Fitting a minibinder to a Campylobacter tetratricopeptide repeat protein

How does a small protein cover hydrophobic side chains that lie among charged ones? Burying nonpolar surface is generally favorable, while burying a charge without a partner is costly. A 71-residue minibinder faces this problem on its target, a tetratricopeptide repeat protein from Campylobacter. All structures and binding effects here are computed, not measured, and may be mistaken.

Target sequence: MNYKKLGLKAFSRGEFELAKLYFSLAYEKSGEEEILFLLELCQTALADREEAFMLFDFYNLSPKTQTAELFKILNSINEKIANEAASEPGAEDEIAVIAYADFMRAVGQRGFKDAFESIIFSSKIAISDKTEMIEFLENLIENGYYEMGLNYVESSAAAYAGDERFEALMQKIKNHENTTRK

Starting binder: SSAEALEEFILSLVKKKRDVKKVREALGLESEDEEAAVDEDDEEGYPVVIQIPKNPREYFKRQFREFLRRQ

Modelled complex:
């Protein structure tokens, strides 16, 4: 009976308690350090299912000889993340991207460029209606994000046709293009 | 330096994944149960400037595969 394979199958199905049992049995038979990593993944899955599956995919993609390094990295990740959480407010207190109104509050404190660049990585600003969208686009243009703003304005033109504020924004962008030496 | 590069890359992906999760929670988006349907519910192409990865698990898997290919 190959308990490691049974554990991997159970893990793939999200049956982490069963996977932990099978990996424990496999470790008792073989003592492979790879299985310690798989046991740690089961513990990670109890706290964060998505992170465990991400690391599981990395495990499956990695050459077998790198599993011990992944185990060390997993331990390092848990330690470093715990230290960051201790030095920062709790995860619930940290705001990466928020409602448009809260984003604009940050803009008022630090300026649009600094606030926007702190969130640009892989998030959405919650824009709930046309007024907020147009205000956001105006801020993009006023702060020098012309290519991003133009592309977005062009793809939105049909949806916002006839809106006076949107048309004024289009004109502002056209005026900038006419004065640009590109 | 190979082991250090691997660690730094994985840490960067874990941090990005956790930032994406915080953003989804702040926006009221359900991450696990709605991942498969996120693209279908873009509100008829509602304009957004910044996009959360449509399938985060596949996105991070692809990023890692590309990293290994370059090694």

At the start, the binder's two helices cover the target's M54, F58, L61, I73 and I77, with salt bridges nearby. This design is the current lead until a mutant outranks it, and each mutant is made from the current lead.

What happens with E7I+P47V, in the binder's first helix and second strand? The mutant ranks worse and is set aside. E7 lay against the target's I73, hydrogen-bonded to its S76 and paired with its K80, while P47 had no stable partner. Isoleucine cannot make those polar interactions, which may matter, but the mutant cannot be placed reliably, and either substitution could be responsible.

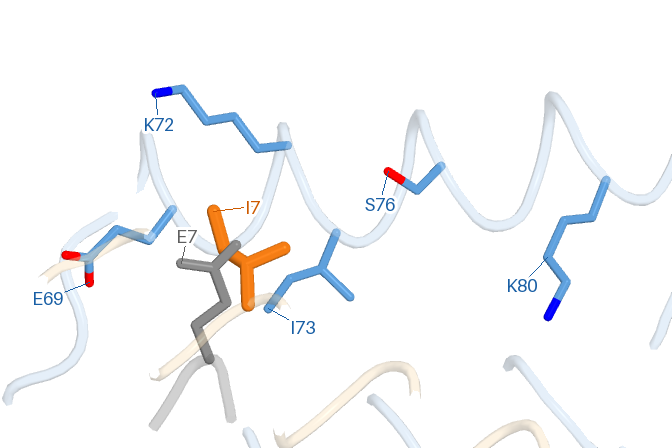
E7I is shown with the old side chain in gray, the new one in orange, and target residues including I73, S76 and K80 in blue. Dashes in these pictures mark polar contacts in a single prediction; the description keeps to bonds found in a majority of the models.

How does D19I+D41L+Y46K fare, spanning the first helix and both strands? It brings a large predicted gain and becomes the current lead. Neither aspartate had a lasting contact. Now the binder shifts, L41 rests on the target's Y152, and I19 grazes its I95. Position 46 leaves target I127 for light contact with M148 and N151. Trading acids for nonpolar side chains plausibly helps, though the credit cannot be divided.

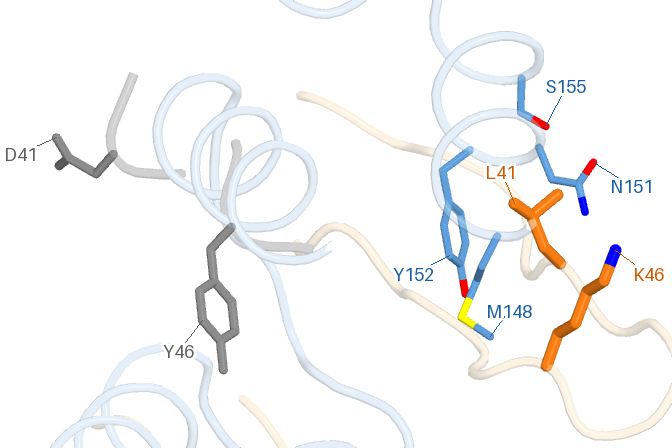
Y46K and D41L appear near target M148, N151 and Y152, with the old binder laid onto the new pose.

What about V23F+K46S+Q51I, in the first helix and second strand? Predicted binding is sharply reduced, so the current lead stays. V23 sat against the target's V97, K46 brushed its M148 and N151, and Q51 had no consistent partner. Phenylalanine may be too bulky at 23, but with no dependable model of the complex, that is a guess.

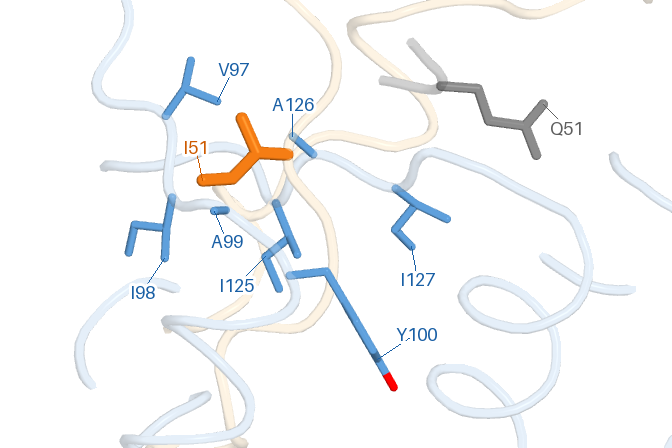
Q51I is laid onto the earlier pose, with target V97, A99, I125 and I127.

Does D39V, in the first strand, make a difference? It is predicted to strengthen binding and is carried forward. The aspartate had no regular contact. In a shifted pose, valine nestles among the target's I125, M133, F136 and Y152, and its backbone hydrogen-bonds to that of I125. Valine favors strands and is easier to bury than a charge, which probably supports this pairing.

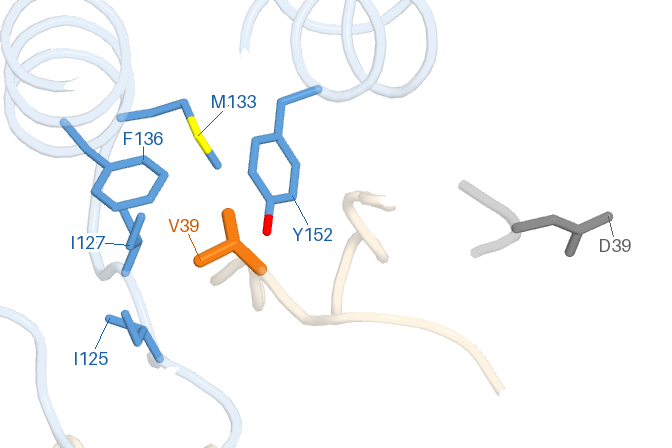
D39V is shown with target I125, M133, F136 and Y152, the old binder overlaid on the new pose.

Where does L13V+A36G+P47R rank, altering the first helix and each strand? It is roughly level with the current lead, which stays. V13 still meets the target's F58, and G36 skims its I127 and S128 as alanine did. R47 keeps target Y152 but loses proline's contacts with M148 and N151. Those contacts may be dispensable, or offset by new ones along the first helix.

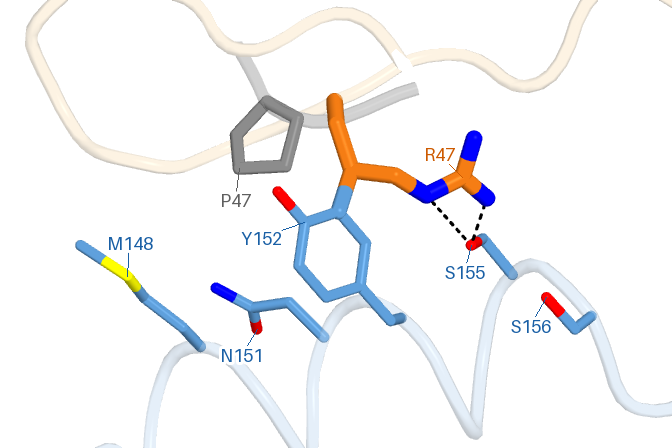
P47R is drawn beside target M148, N151 and Y152.

What does Q51I do alone? Predicted binding is essentially unchanged, and it is not kept. In the present pose, either side chain lies on the target's A159. This hints that V23F or K46S caused the earlier loss, although the pose has since moved.

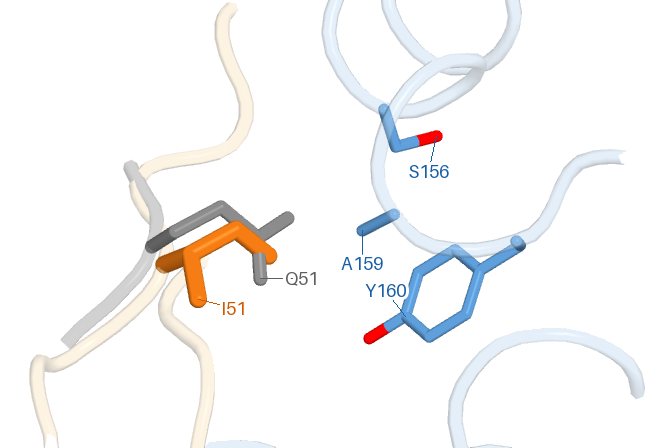
Q51I appears with target S156, A159 and Y160.

How do the strands respond to the rings of A37H+P47W? The pair is predicted to be neutral and is left behind. H37 retains the backbone hydrogen bond to the target's I127 and adds its M133. W47 keeps target M148 and exchanges N151 and Y152 for F116. Meanwhile the binder's V39 loses much of its packing, so gains and losses may cancel.

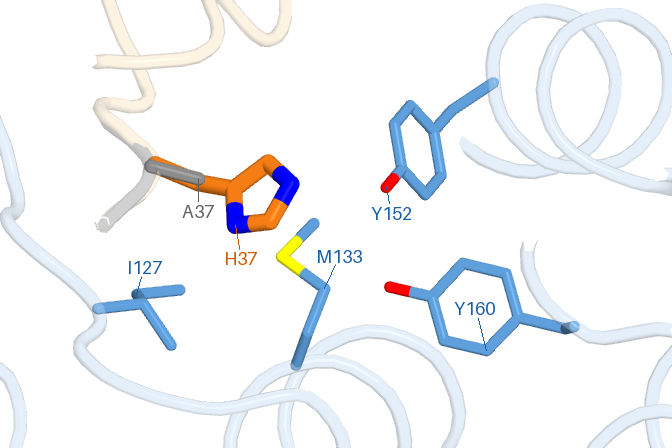
A37H is shown near target I127, M133, Y152 and Y160.

Does lengthening a first-helix side chain with A26M matter? The mutant ranks about the same, so alanine stays. Methionine keeps the target's V97 and reaches its A99, but the binder's L27 loses that same A99, suggesting that coverage merely changes hands.

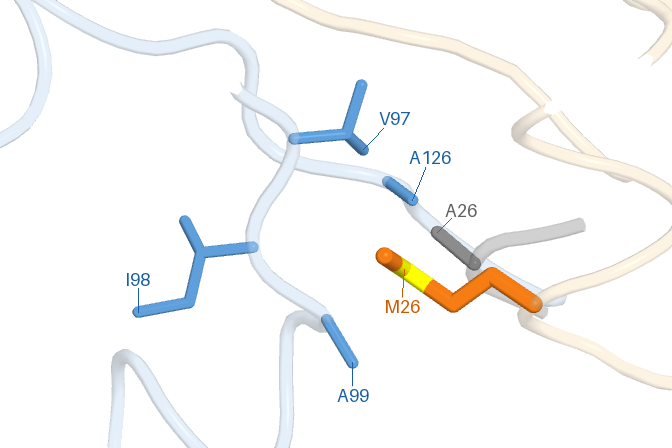
A26M is drawn with target V97, A99 and A126.

What follows from R18F, in the same helix? There is no clear predicted gain or loss, and arginine is retained. Its salt bridges to the target's E51 and E84 give way to glancing contacts with D48, E51 and I81. The bridges may contribute little overall, as is common when water competes for charges.

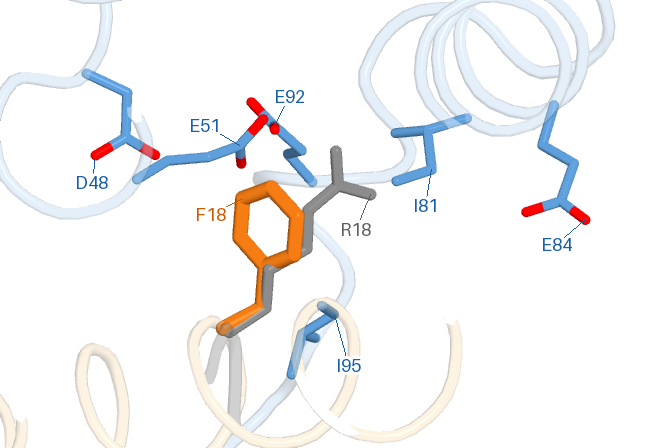
R18F appears among target D48, E51, I81 and E84.

And L13A+R65K, one substitution in each helix? Predicted binding is improved, making this the current lead. A13 keeps leucine's contact with the target's F58 and adds its M54, while K65 settles on target L61, which arginine only grazed. The binder's F9, I10 and V14 also gain contacts. A smaller residue at 13 may let the helix seat more closely, but neither substitution is tested alone.

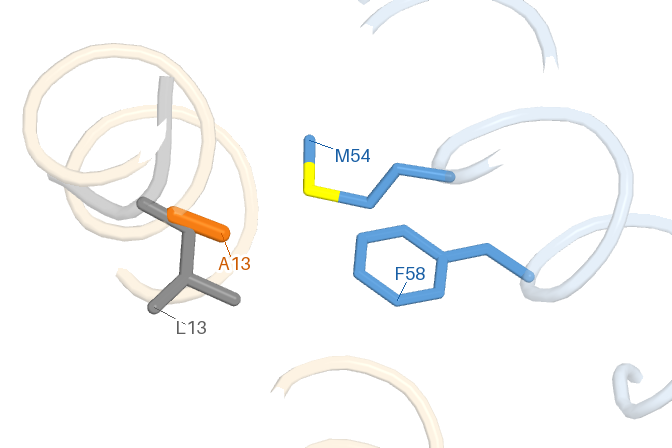
L13A is shown facing target M54 and F58.

What is the effect of A37V+K46G, one in each strand? It is predicted to be deleterious and is dropped. V37 preserves the backbone bond to the target's I127, but G46 gives up target N151, and the binder's V49 and Q51 lose contacts too. Glycine's flexibility may loosen the second strand, though valine could share the blame.

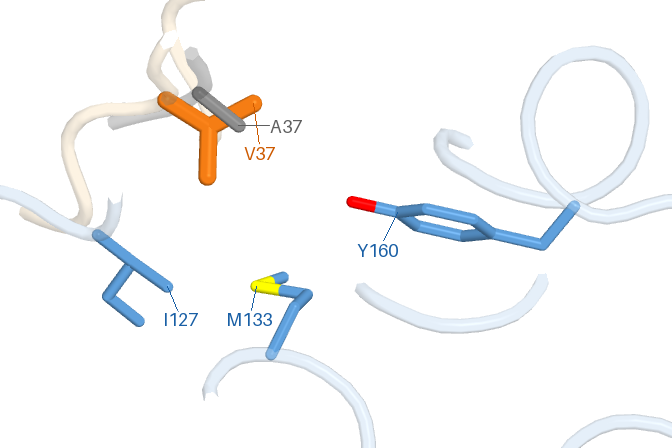
A37V is drawn beside target I127, M133 and Y160.

How do the helices take L6I+R57P? The result is a predicted loss, so the current lead stands. Position 6 touches the target's I73 either way. R57 lay along target F53 and formed a salt bridge with its D57, whereas proline holds neither. Proline also lacks the backbone hydrogen that helices use, making it the likelier cause.

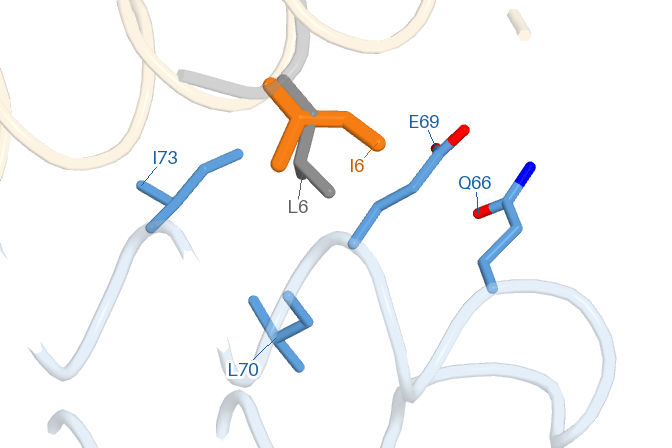
L6I appears with target E69, L70 and I73.

What comes of K17S+V39L+K61A, across both helices and the first strand? Predicted binding hardly moves, and the mutant is not adopted. S17 forfeits salt bridges to the target's D48 and E51, and A61 only brushes target D57, where lysine rested. L39 keeps its backbone bond and adds packing against target I125 and I127. Either the effects offset one another or each is small.

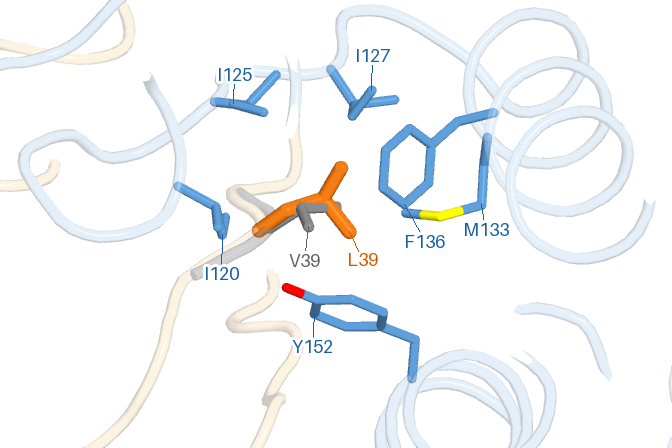
V39L is shown among target I125, I127, M133, F136 and Y152.

How does F64L, in the second helix, compare? It is predicted to weaken binding, so phenylalanine stays. Leucine still meets the target's F58 and L61, but the binder's A13 loses target M54 and its L68 loses target L61. The broader ring probably fills this space better and steadies the surrounding packing.

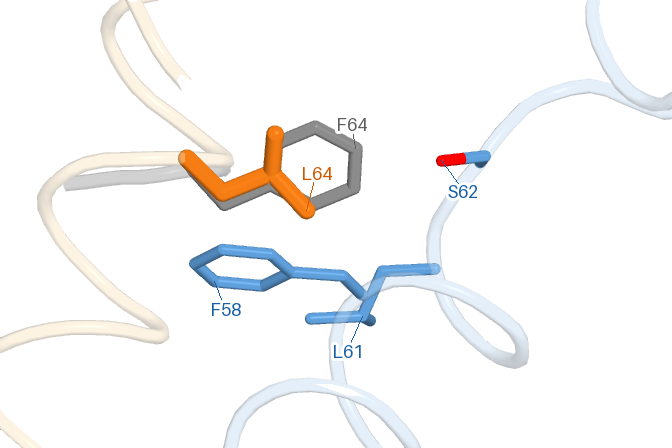
F64L is drawn with target F58, L61 and S62.

What of L6F+L41I, in the first helix and first strand? The pair is predicted to be neutral, leaving the current lead in place. F6 keeps the target's I73 and adds its L70, while I41 covers target I120 and F121 as leucine did. Both positions seem to accept more than one hydrophobic shape.

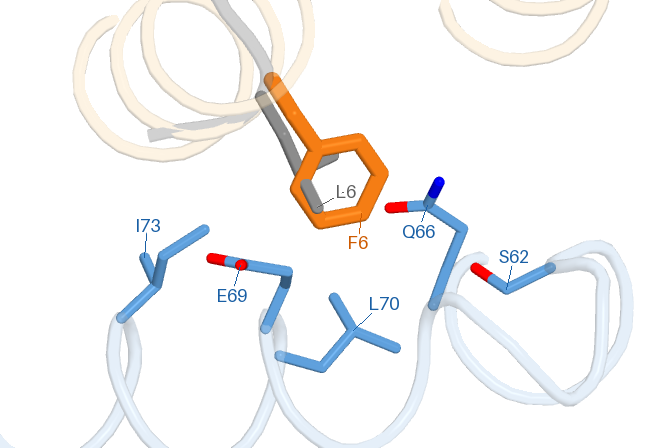
L6F appears near target Q66, L70 and I73.

The best design overall carries L13A+D19I+D39V+D41L+Y46K+R65K. It ranks far better than the start, and its interface is predicted with confidence.

Final binder: SSAEALEEFILSAVKKKRIVKKVREALGLESEDEEAAVVELDEEGKPVVIQIPKNPREYFKRQFKEFLRRQ

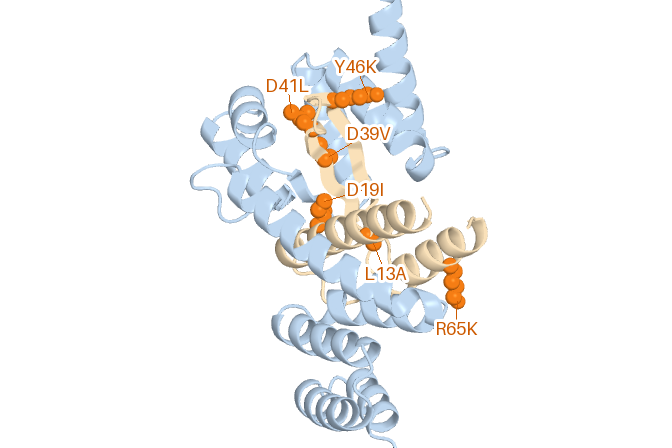
The whole final complex is shown with the target pale blue, the binder pale orange, and side chains that differ from the start as orange spheres.

The predictions favor a binder that covers two hydrophobic regions. At one, binder positions 37 and 39 pair backbones with the target's I127 and I125. Position 39 prefers a nonpolar side chain, valine or probably leucine, to aspartate. Aliphatic residues at 19 and 41 with lysine at 46 are favored as a group. At the other region, the binder's I10, V14, F60 and F64 cover the target's helices around F58 and I77. Phenylalanine outranks leucine at 64, and alanine at 13 is favored together with lysine at 65.

The predictions argue against proline at 57, glycine or serine at 46, phenylalanine at 23 and isoleucine at 7, though each appears only alongside other substitutions. The salt bridges from binder positions 17 and 18 seem negotiable, and extra bulk at 6, 26, 37 or 47 brings no predicted gain in the mutants tried.